# A nanobody against a TfoX N-terminal domain protein

The target is a TfoX N-terminal domain-containing protein from Aurantimonadaceae.

Target sequence: MDEAFLRDLFRSVPDVTIRRLFGGQGIYSRGHILALVIRGSLYLKGDAESEFLYVGAGLERWSYQRTGMAPVNMPYWRFPEDAFDDPDEAERWIAVADAAARRSARAEDKGDRTASGRKARGRPAGKARRLASSR

Starting nanobody, numbered sequentially along the chain: QVQLVESGGGLVQVGGSLRLSCVVSGSVTRILETGWYRQAPGKRREMVADIYSNGSISYAGSVKGRFTISRDNAKKTSYLQMNNVKPEDTGVYYCRLLSALLYWGQGTQVTVSS

Here is the predicted structure of the unmutated complex.
Amino acid sequence: MDEAFLRDLFRSVPDVTIRRLFGGQGIYSRGHILALVIRGSLYLKGDAESEFLYVGAGLERWSYQRTGMAPVNMPYWRFPEDAFDDPDEAERWIAVADAAARRSARAEDKGDRTASGRKARGRPAGKARRLASSR
Amino acid sequence: QVQLVESGGGLVQVGGSLRLSCVVSGSVTRILETGWYRQAPGKRREMVADIYSNGSISYAGSVKGRFTISRDNAKKTSYLQMNNVKPEDTGVYYCRLLSALLYWGQGTQVTVSS
């Protein structure tokens, strides 16, 4: 998807960067991913607190399936087609995605003060999948 | 039905302090985010500070260390404490609330005089 178009669409969030991924593009705000472009389709990040909005609007959740494996549902939902031409709706849905990305990430302002998270290394799951925002 | 009303704006000298308040009237459930945004003349509205539903907080780099966002859920109020203000902090400050809908206040003017 055209990067100038994406930057304009996501103008309501600060410090937008767009990175190529294997199958498409990742859209980041302040270093945290909030959207994916996969095969030309735009998907917005969700989480447990915001999922009800995506589901309630009937939006498709992105899933990945390898041959012979069960599908893996990713925490990303299709950007509403009507929102592309509606700036207020685009802003609202992008705000939902940005809030989910912020909740998933350790807050930028608090990361250092919670550096005691190194103590969690003593737990059996010390290989903490830094699944910050669902990598 | 739901209204956000800002107060506390006005004139403040460079290096001074100001506290903004935002009161929510009406019923809102499943609040995902409460925040403060600002707009200077001729510029886009920009994020200043957000509190997310899990309690985490985010600040714009330009205000980090100078501004503090907080909330009082019992009073249905959020606050923006502005310390060590600069001329570039001049603008209209809006509170914002994200739930099933996105709500904006009408804004309060903050003017930093040198």
């Amino acid at each position: 998807m055209d990067e100038a178009f994406l930057r304009d669409l996501f103008r309501s969030v600060p410090d937008v960067t767009i990175r190529r991924l294997f199958g498409g593009q990742g859209i980041y705000s302040r270093g945290h991913i909030l959207a994916l472009v996969i095969r030309g389709s735009l998907y917005l990040k969700g989480d447990a607190e915001s999922e009800f909005l995506y589901v309630g609007a009937g939006l498709e959740r992105w899933s990945y399936q390898r041959t012979g494996m069960a599908p893996v549902n990713m925490p990303y939902w299709r950007f509403p087609e009507d929102a592309f031409d509606d700036p207020d709706e685009a802003e609202r849905w992008i705000a939902v995605a940005d809030a989910a990305a912020r909740r998933s990430a350790r807050a930028e302002d608090k990361g250092d003060r919670t550096a005691s998270g190194r103590k969690a290394r003593g737990r059996p799951a010390g290989k903490a999948r830094r699944l910050a925002s669902s990598r | 039905q739901v209204q956000l009303v800002e107060s506390g704006g006005g004139l403040v000298q460079v290096g001074g302090s100001l506290r903004l308040s935002c009161v929510v009237s009406g019923s809102v459930t499943r609040i995902l985010e409460t925040g403060w945004y600002r707009q200077a003349p001729g510029k886009r509205r920009e994020m200043v500070a957000d509190i997310y539903s899990n309690g985490s907080i985010s600040y714009a780099g330009s205000v980090k260390g100078r501004f503090t966002i907080s909330r009082d859920n019992a009073k249905k109020t959020s606050y923006l404490q502005m310390n060590n203000v600069k001329p570039e902090d001049t603008g209209v400050y809006y509170c914002r609330l994200l739930s099933a809908l996105l709500y904006w206040g009408q804004g309060t003017q903050v003017t930093v005089s040198s």

All structures are predicted, and every verdict on binding is computed from their interfaces rather than measured.

## The CDR3 loop

Problem: What does A100R do to the starting design?

Solution: The model rates the mutant more likely to bind, making it the working design. The pose shifts, and Arg100 keeps alanine's backbone hydrogen bond to target Arg92 while adding packing against target Leu53. Arginine's long hydrocarbon stem probably reaches surface that a methyl group cannot.

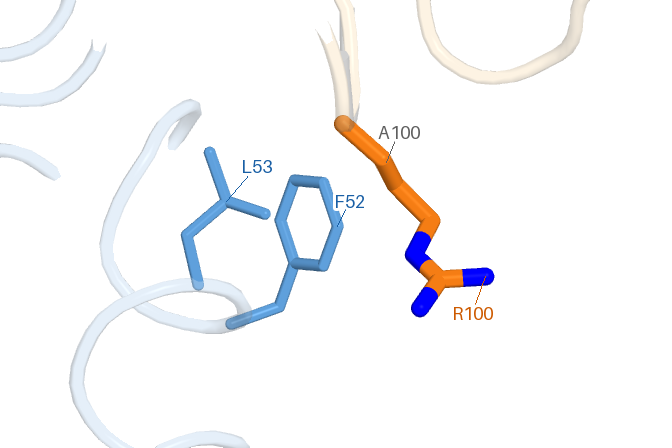
A100R beside target Phe52 and Leu53, with the old side chain gray, the new one orange and target residues blue. The close-ups each come from a single predicted structure, whose polar contacts are dashed; a bond that most other predictions lack is treated as absent in the text.

Problem: How does L98A+R100Y+L102F compare?

Solution: Binding becomes far less likely, by the model, and no reliable pose emerges. Binder Leu98 had rested on target Ala95 and Val96, and Leu102 on target Glu91 and Arg92. Shrinking one leucine while adding two rings may spoil this fit.

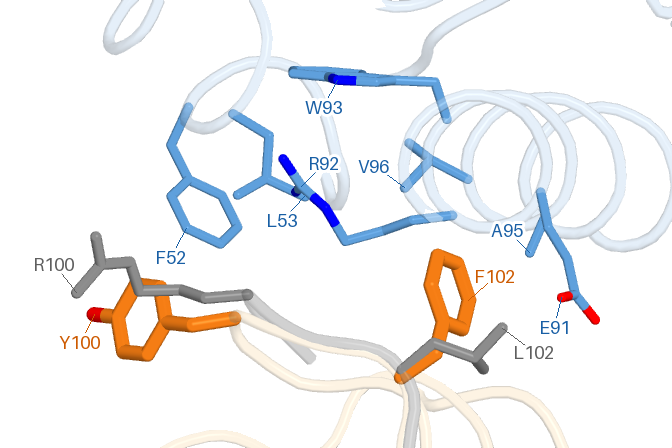
L102F and R100Y overlaid on the earlier pose, near target Phe52, Leu53, Glu91 and Arg92.

Problem: What follows from R96W?

Solution: This mutant is far less likely to bind, by the model, which cannot place it confidently. Binder Arg96 only grazes target Ala95, so lost contacts hardly explain the result. Tryptophan may disturb the base of CDR3.

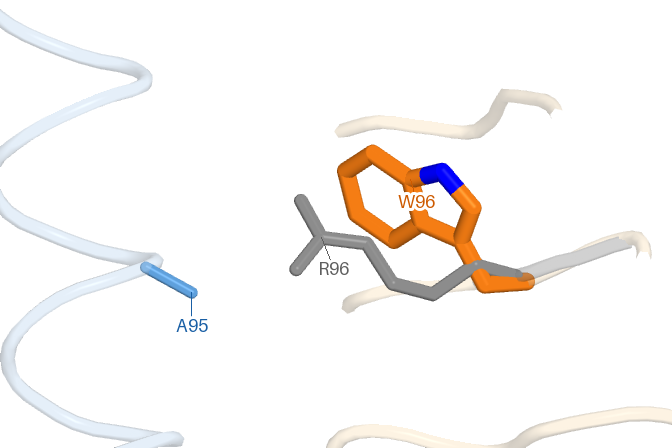
R96W overlaid on the earlier pose, near target Ala95.

## CDR2 and the neighbouring loops

Problem: What does S58D do in CDR2?

Solution: Predicted binding becomes more likely, and the working design takes on Asp58. Serine's hydrogen bond to target Arg102 gives way to salt bridges with target Arg30 and Arg102. A negative charge plausibly suits this positive patch.

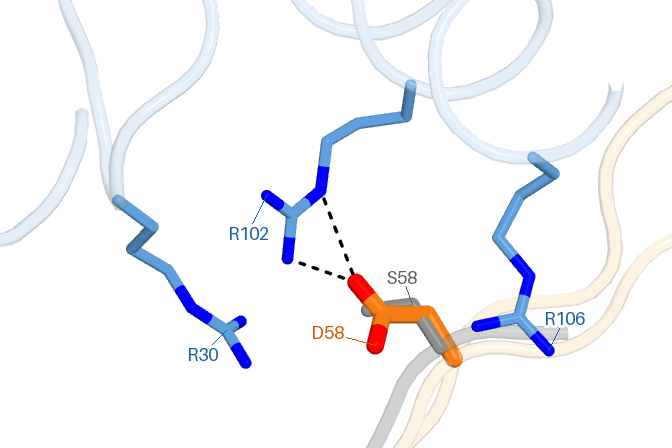
S58D with target Arg30, Arg102 and Arg106.

Problem: How does R30P+L32Q+D58Y, spanning CDR1 and CDR2, fare?

Solution: The model finds it much less likely to bind. Pro30 still packs on target Phe52, but Gln32 loses leucine's contact with target Glu49, and Tyr58 forfeits both salt bridges. The pose shifts: binder Asp50 pairs with target Arg30, Tyr52 leaves target Arg103, and framework Arg44 meets the like charge of target Arg11. Any of these could matter.

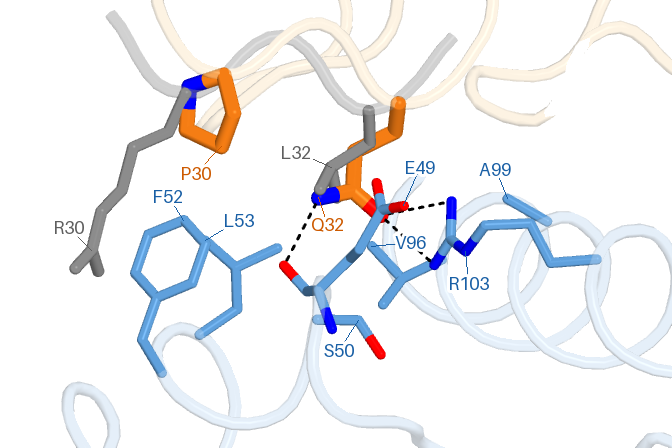
L32Q and R30P near target Glu49, Ser50, Phe52 and Arg103.

Problem: What about R30N+S99G+R100I?

Solution: The modelled chance of binding drops sharply. Asn30 stays on target Phe52, and Gly99, like serine, only brushes target Leu53. Ile100 holds Leu53 and the backbone bond but misses Phe52, which Arg100 by now reaches. So small a contact change explains little, though two positive charges also disappear.

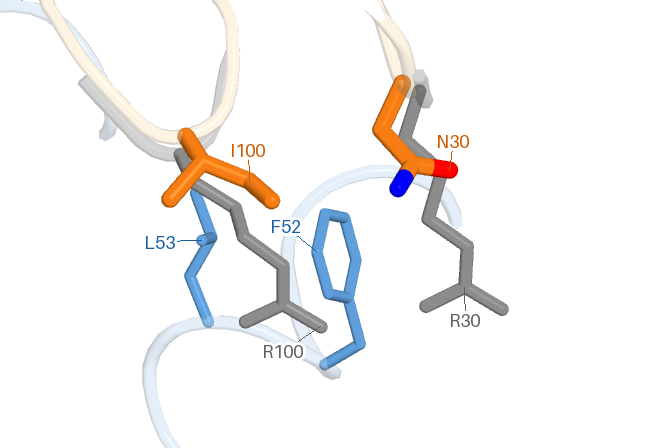
R100I and R30N beside target Phe52 and Leu53.

Problem: How does CDR2 respond to S53Y+N54E?

Solution: The mutant is far less likely to bind, by the model, and has no dependable pose. Binder Ser53 had hydrogen-bonded to target Arg103, with Asn54 packed against the same residue. Tyrosine may be too bulky here, or glutamate may repel target Glu49.

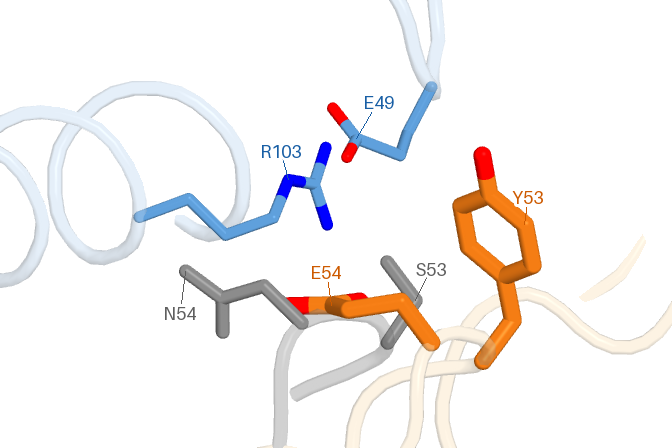
N54E and S53Y with target Glu49 and Arg103.

Problem: What is the effect of N54S+R100V?

Solution: By the model, binding is much less likely, with the pose uncertain. Both side chains shorten, perhaps weakening the packing of binder position 54 on target Arg103 and of position 100 on target Phe52 and Leu53.

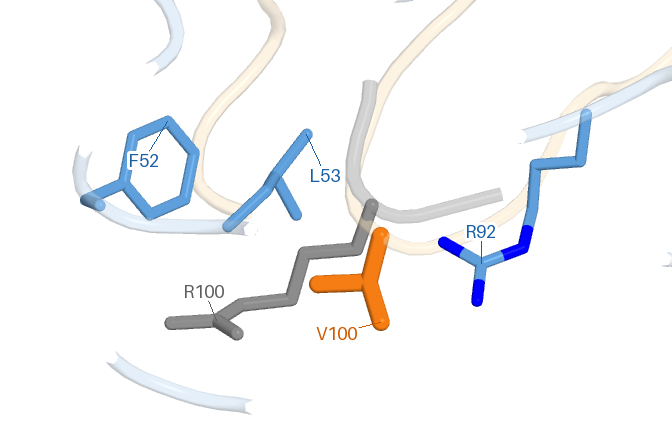
R100V near target Phe52, Leu53 and Arg92.

## Around CDR2 positions 52 and 53

Problem: What happens with Y52L+L101G?

Solution: The pair is more likely to bind, by the model, and joins the working design. Leu52 packs on target Ala99, Arg102 and Arg103 as tyrosine did, while Gly101 in CDR3 remains marginal at target Arg92. Binder Glu33 and Asp50 gain salt bridges to target Arg102. The smaller leucine may make room for them, though Gly101 could also contribute.

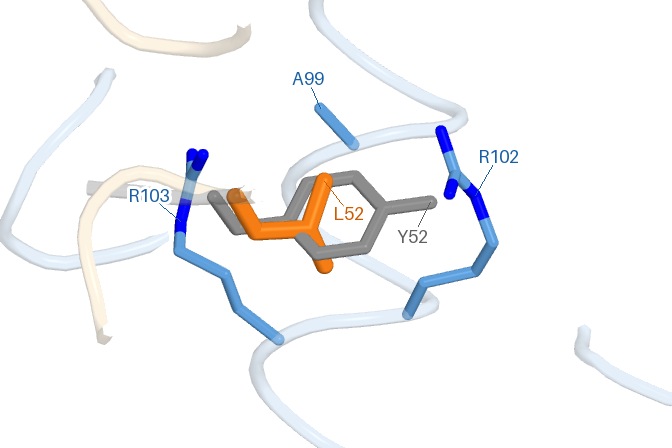
Y52L against target Ala99, Arg102 and Arg103.

Problem: How does S53Q fare?

Solution: It makes predicted binding far less likely. Ser53 now hydrogen-bonds to target Glu49 and Arg103, whereas glutamine merely packs on Glu49, suggesting it is too long for the site. Binder Asp58 regains a lapsed salt bridge to target Arg30, which does not compensate.

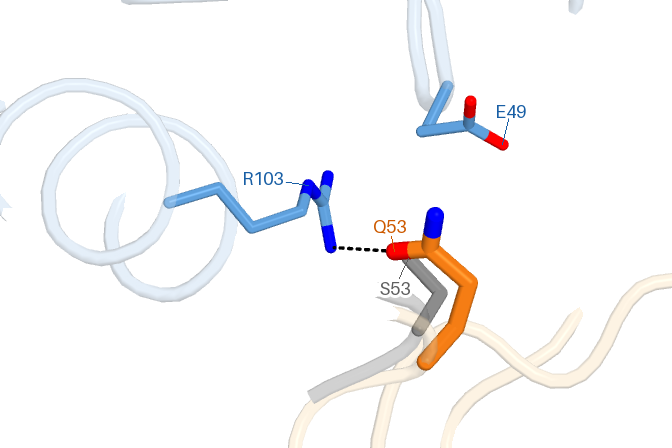
S53Q with target Glu49 and Arg103.

Problem: And S53T?

Solution: Threonine leaves the nanobody less likely to bind, by the model. Despite keeping a hydroxyl, it loses both hydrogen bonds and scarcely reaches target Glu49 or Arg103. Its extra methyl group may fit poorly in this turn.

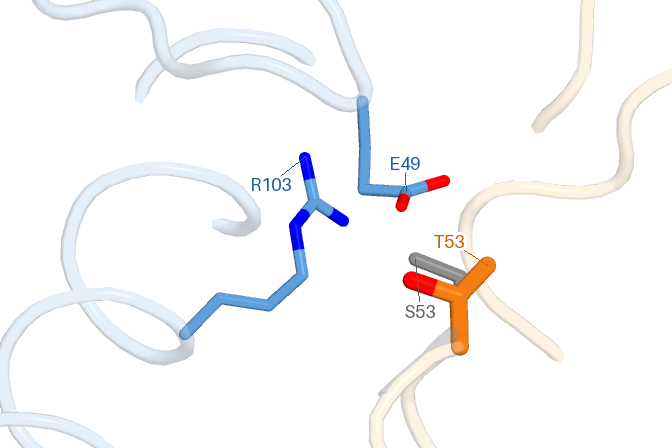
S53T with target Glu49 and Arg103.

Problem: What does L52Y+R100L do?

Solution: The model judges binding less likely. Tyr52 keeps leucine's packing partners, and Leu100 trades target Leu53 for Phe52. Binder Asp58 pairs with target Arg30, but Glu33 and Asp50 lose their bridges to target Arg102. This fits the idea that tyrosine obstructs those bridges, although Leu100 may share the cost.

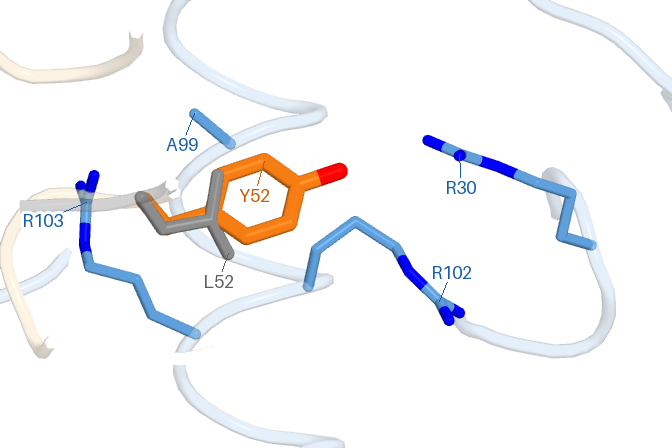
L52Y near target Arg30, Ala99, Arg102 and Arg103.

Problem: How do the conservative mutations L52M+L98I+R100K compare?

Solution: Together they are much less likely to bind, by the model. Met52 exchanges target Ala99 for Arg106, Ile98 loses target Val96, and binder Ser53 loses its bond to target Arg103. Lys100 keeps arginine's contacts. The target helix seems to need particular shapes as well as hydrophobicity.

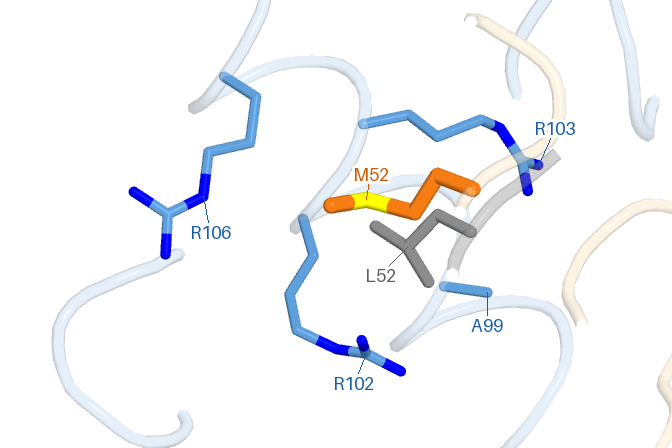
L52M with target Ala99, Arg102, Arg103 and Arg106.

## Across the three loops

Problem: What comes of S56T+L98R+S99N?

Solution: Binding looks far less likely to the model, which settles on no trustworthy pose. Binder Ser56 had packed on target Arg106, and Ser99 was peripheral. Arg98 is a plausible culprit, bringing charge to nonpolar target Ala95 and Val96, but it is not tested alone.

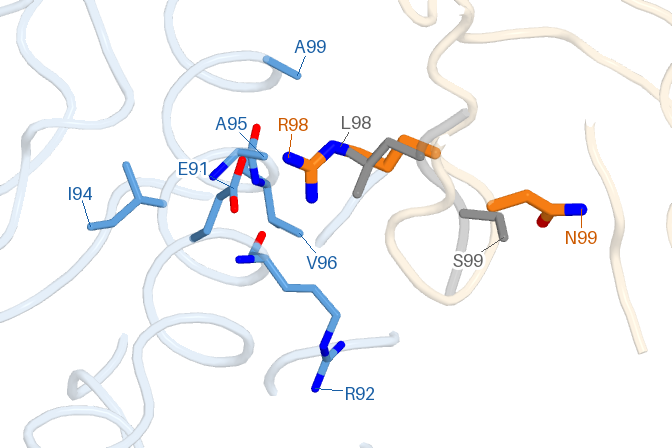
L98R and S99N overlaid on the earlier pose, near target Arg92, Ala95 and Val96.

Problem: What does L32F do in CDR1?

Solution: The mutant is less likely to bind, by the model. The ring extends packing from target Glu49 to Ser50, Phe52 and Leu53, but the backbone bond to target Arg103 disappears. Binder Ser53 also loses Arg103, and Asp58 loses target Arg102, while Asp50 and Asp58 pair with target Arg30. The added packing apparently cannot repay these losses.

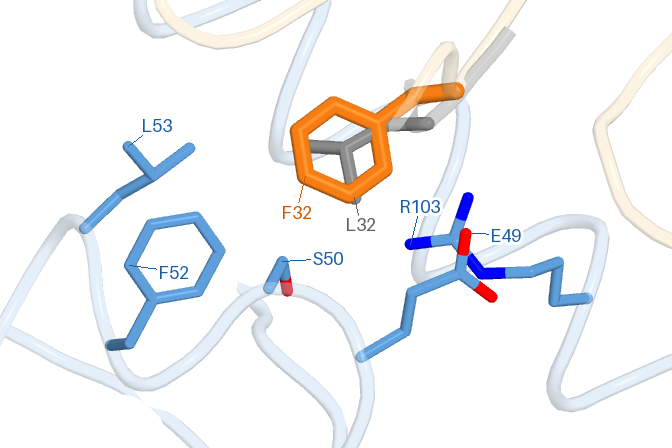
L32F among target Glu49, Ser50, Phe52, Leu53 and Arg103.

Problem: How does T34G compare?

Solution: The predicted likelihood of binding is essentially unchanged, and the working design keeps Thr34. Neither side chain at this CDR1 position has a lasting target contact.

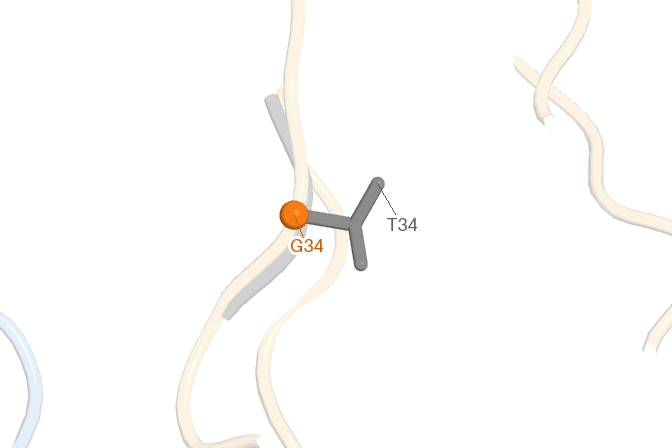
T34G, with no target residue close enough to draw.

Problem: What is the effect of E33A+S53G+N54Y?

Solution: The model rates this mutant more likely to bind, and it becomes the working design. None of the new residues holds a steady contact, so Glu33's bridge to target Arg102, Ser53's hydrogen bonds and Asn54's packing all go. However, binder Leu32 gains packing on target Val96, Asp50 packs on target Arg102, and Leu52 adds a backbone bond to target Arg103. The loops may settle closer, though no single mutation can be credited.

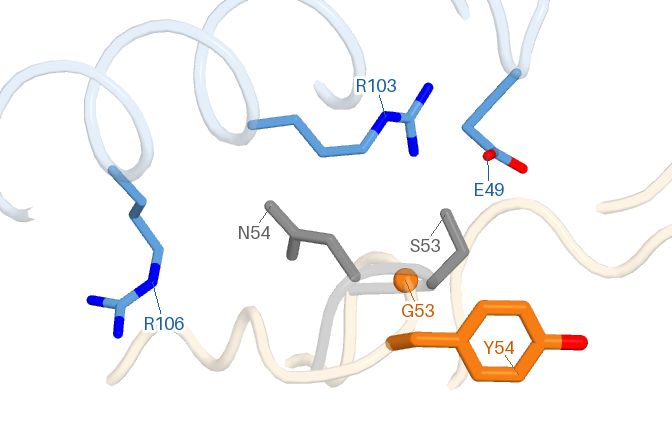
N54Y and S53G near target Glu49, Arg103 and Arg106.

## The whole interface

The best design carries E33A+Y52L+S53G+N54Y+S58D+A100R+L101G. By the model, it is far more likely to bind than the starting nanobody, and its interface is confidently predicted.

Final sequence: QVQLVESGGGLVQVGGSLRLSCVVSGSVTRILATGWYRQAPGKRREMVADILGYGSIDYAGSVKGRFTISRDNAKKTSYLQMNNVKPEDTGVYYCRLLSRGLYWGQGTQVTVSS

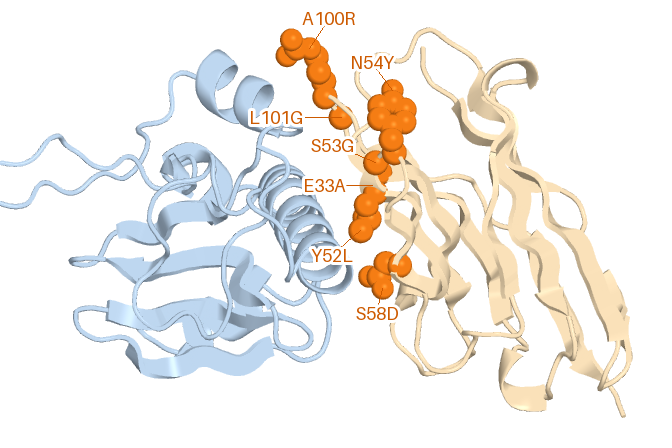
The final complex, with the target pale blue, the binder pale orange and side chains that differ from the start as orange spheres.

The predictions favor a binder that covers the target helix from Glu91 to Arg106. Leucines suit binder positions 32, 52, 98 and 102, resting on target Val96, Ala99, Ala95 and the stem of Arg92, respectively. Binder Arg30 packs on target Phe52, and the long Arg100 spans target Phe52 and Leu53.

The target's arginines favor acidic partners and backbone bonds. Binder Asp50 and Asp58 engage target Arg102, and Asp58 also reaches target Arg30. The backbones of binder residues 32 and 52 bond to target Arg103, those of 100 and 57 to target Arg92 and Arg106.

The predictions favor keeping binder position 53 small, as serine or glycine, and avoiding phenylalanine at 32 and tryptophan at 96. Replacing Leu98 or Arg100 also looks risky, though those mutations appear only in combinations.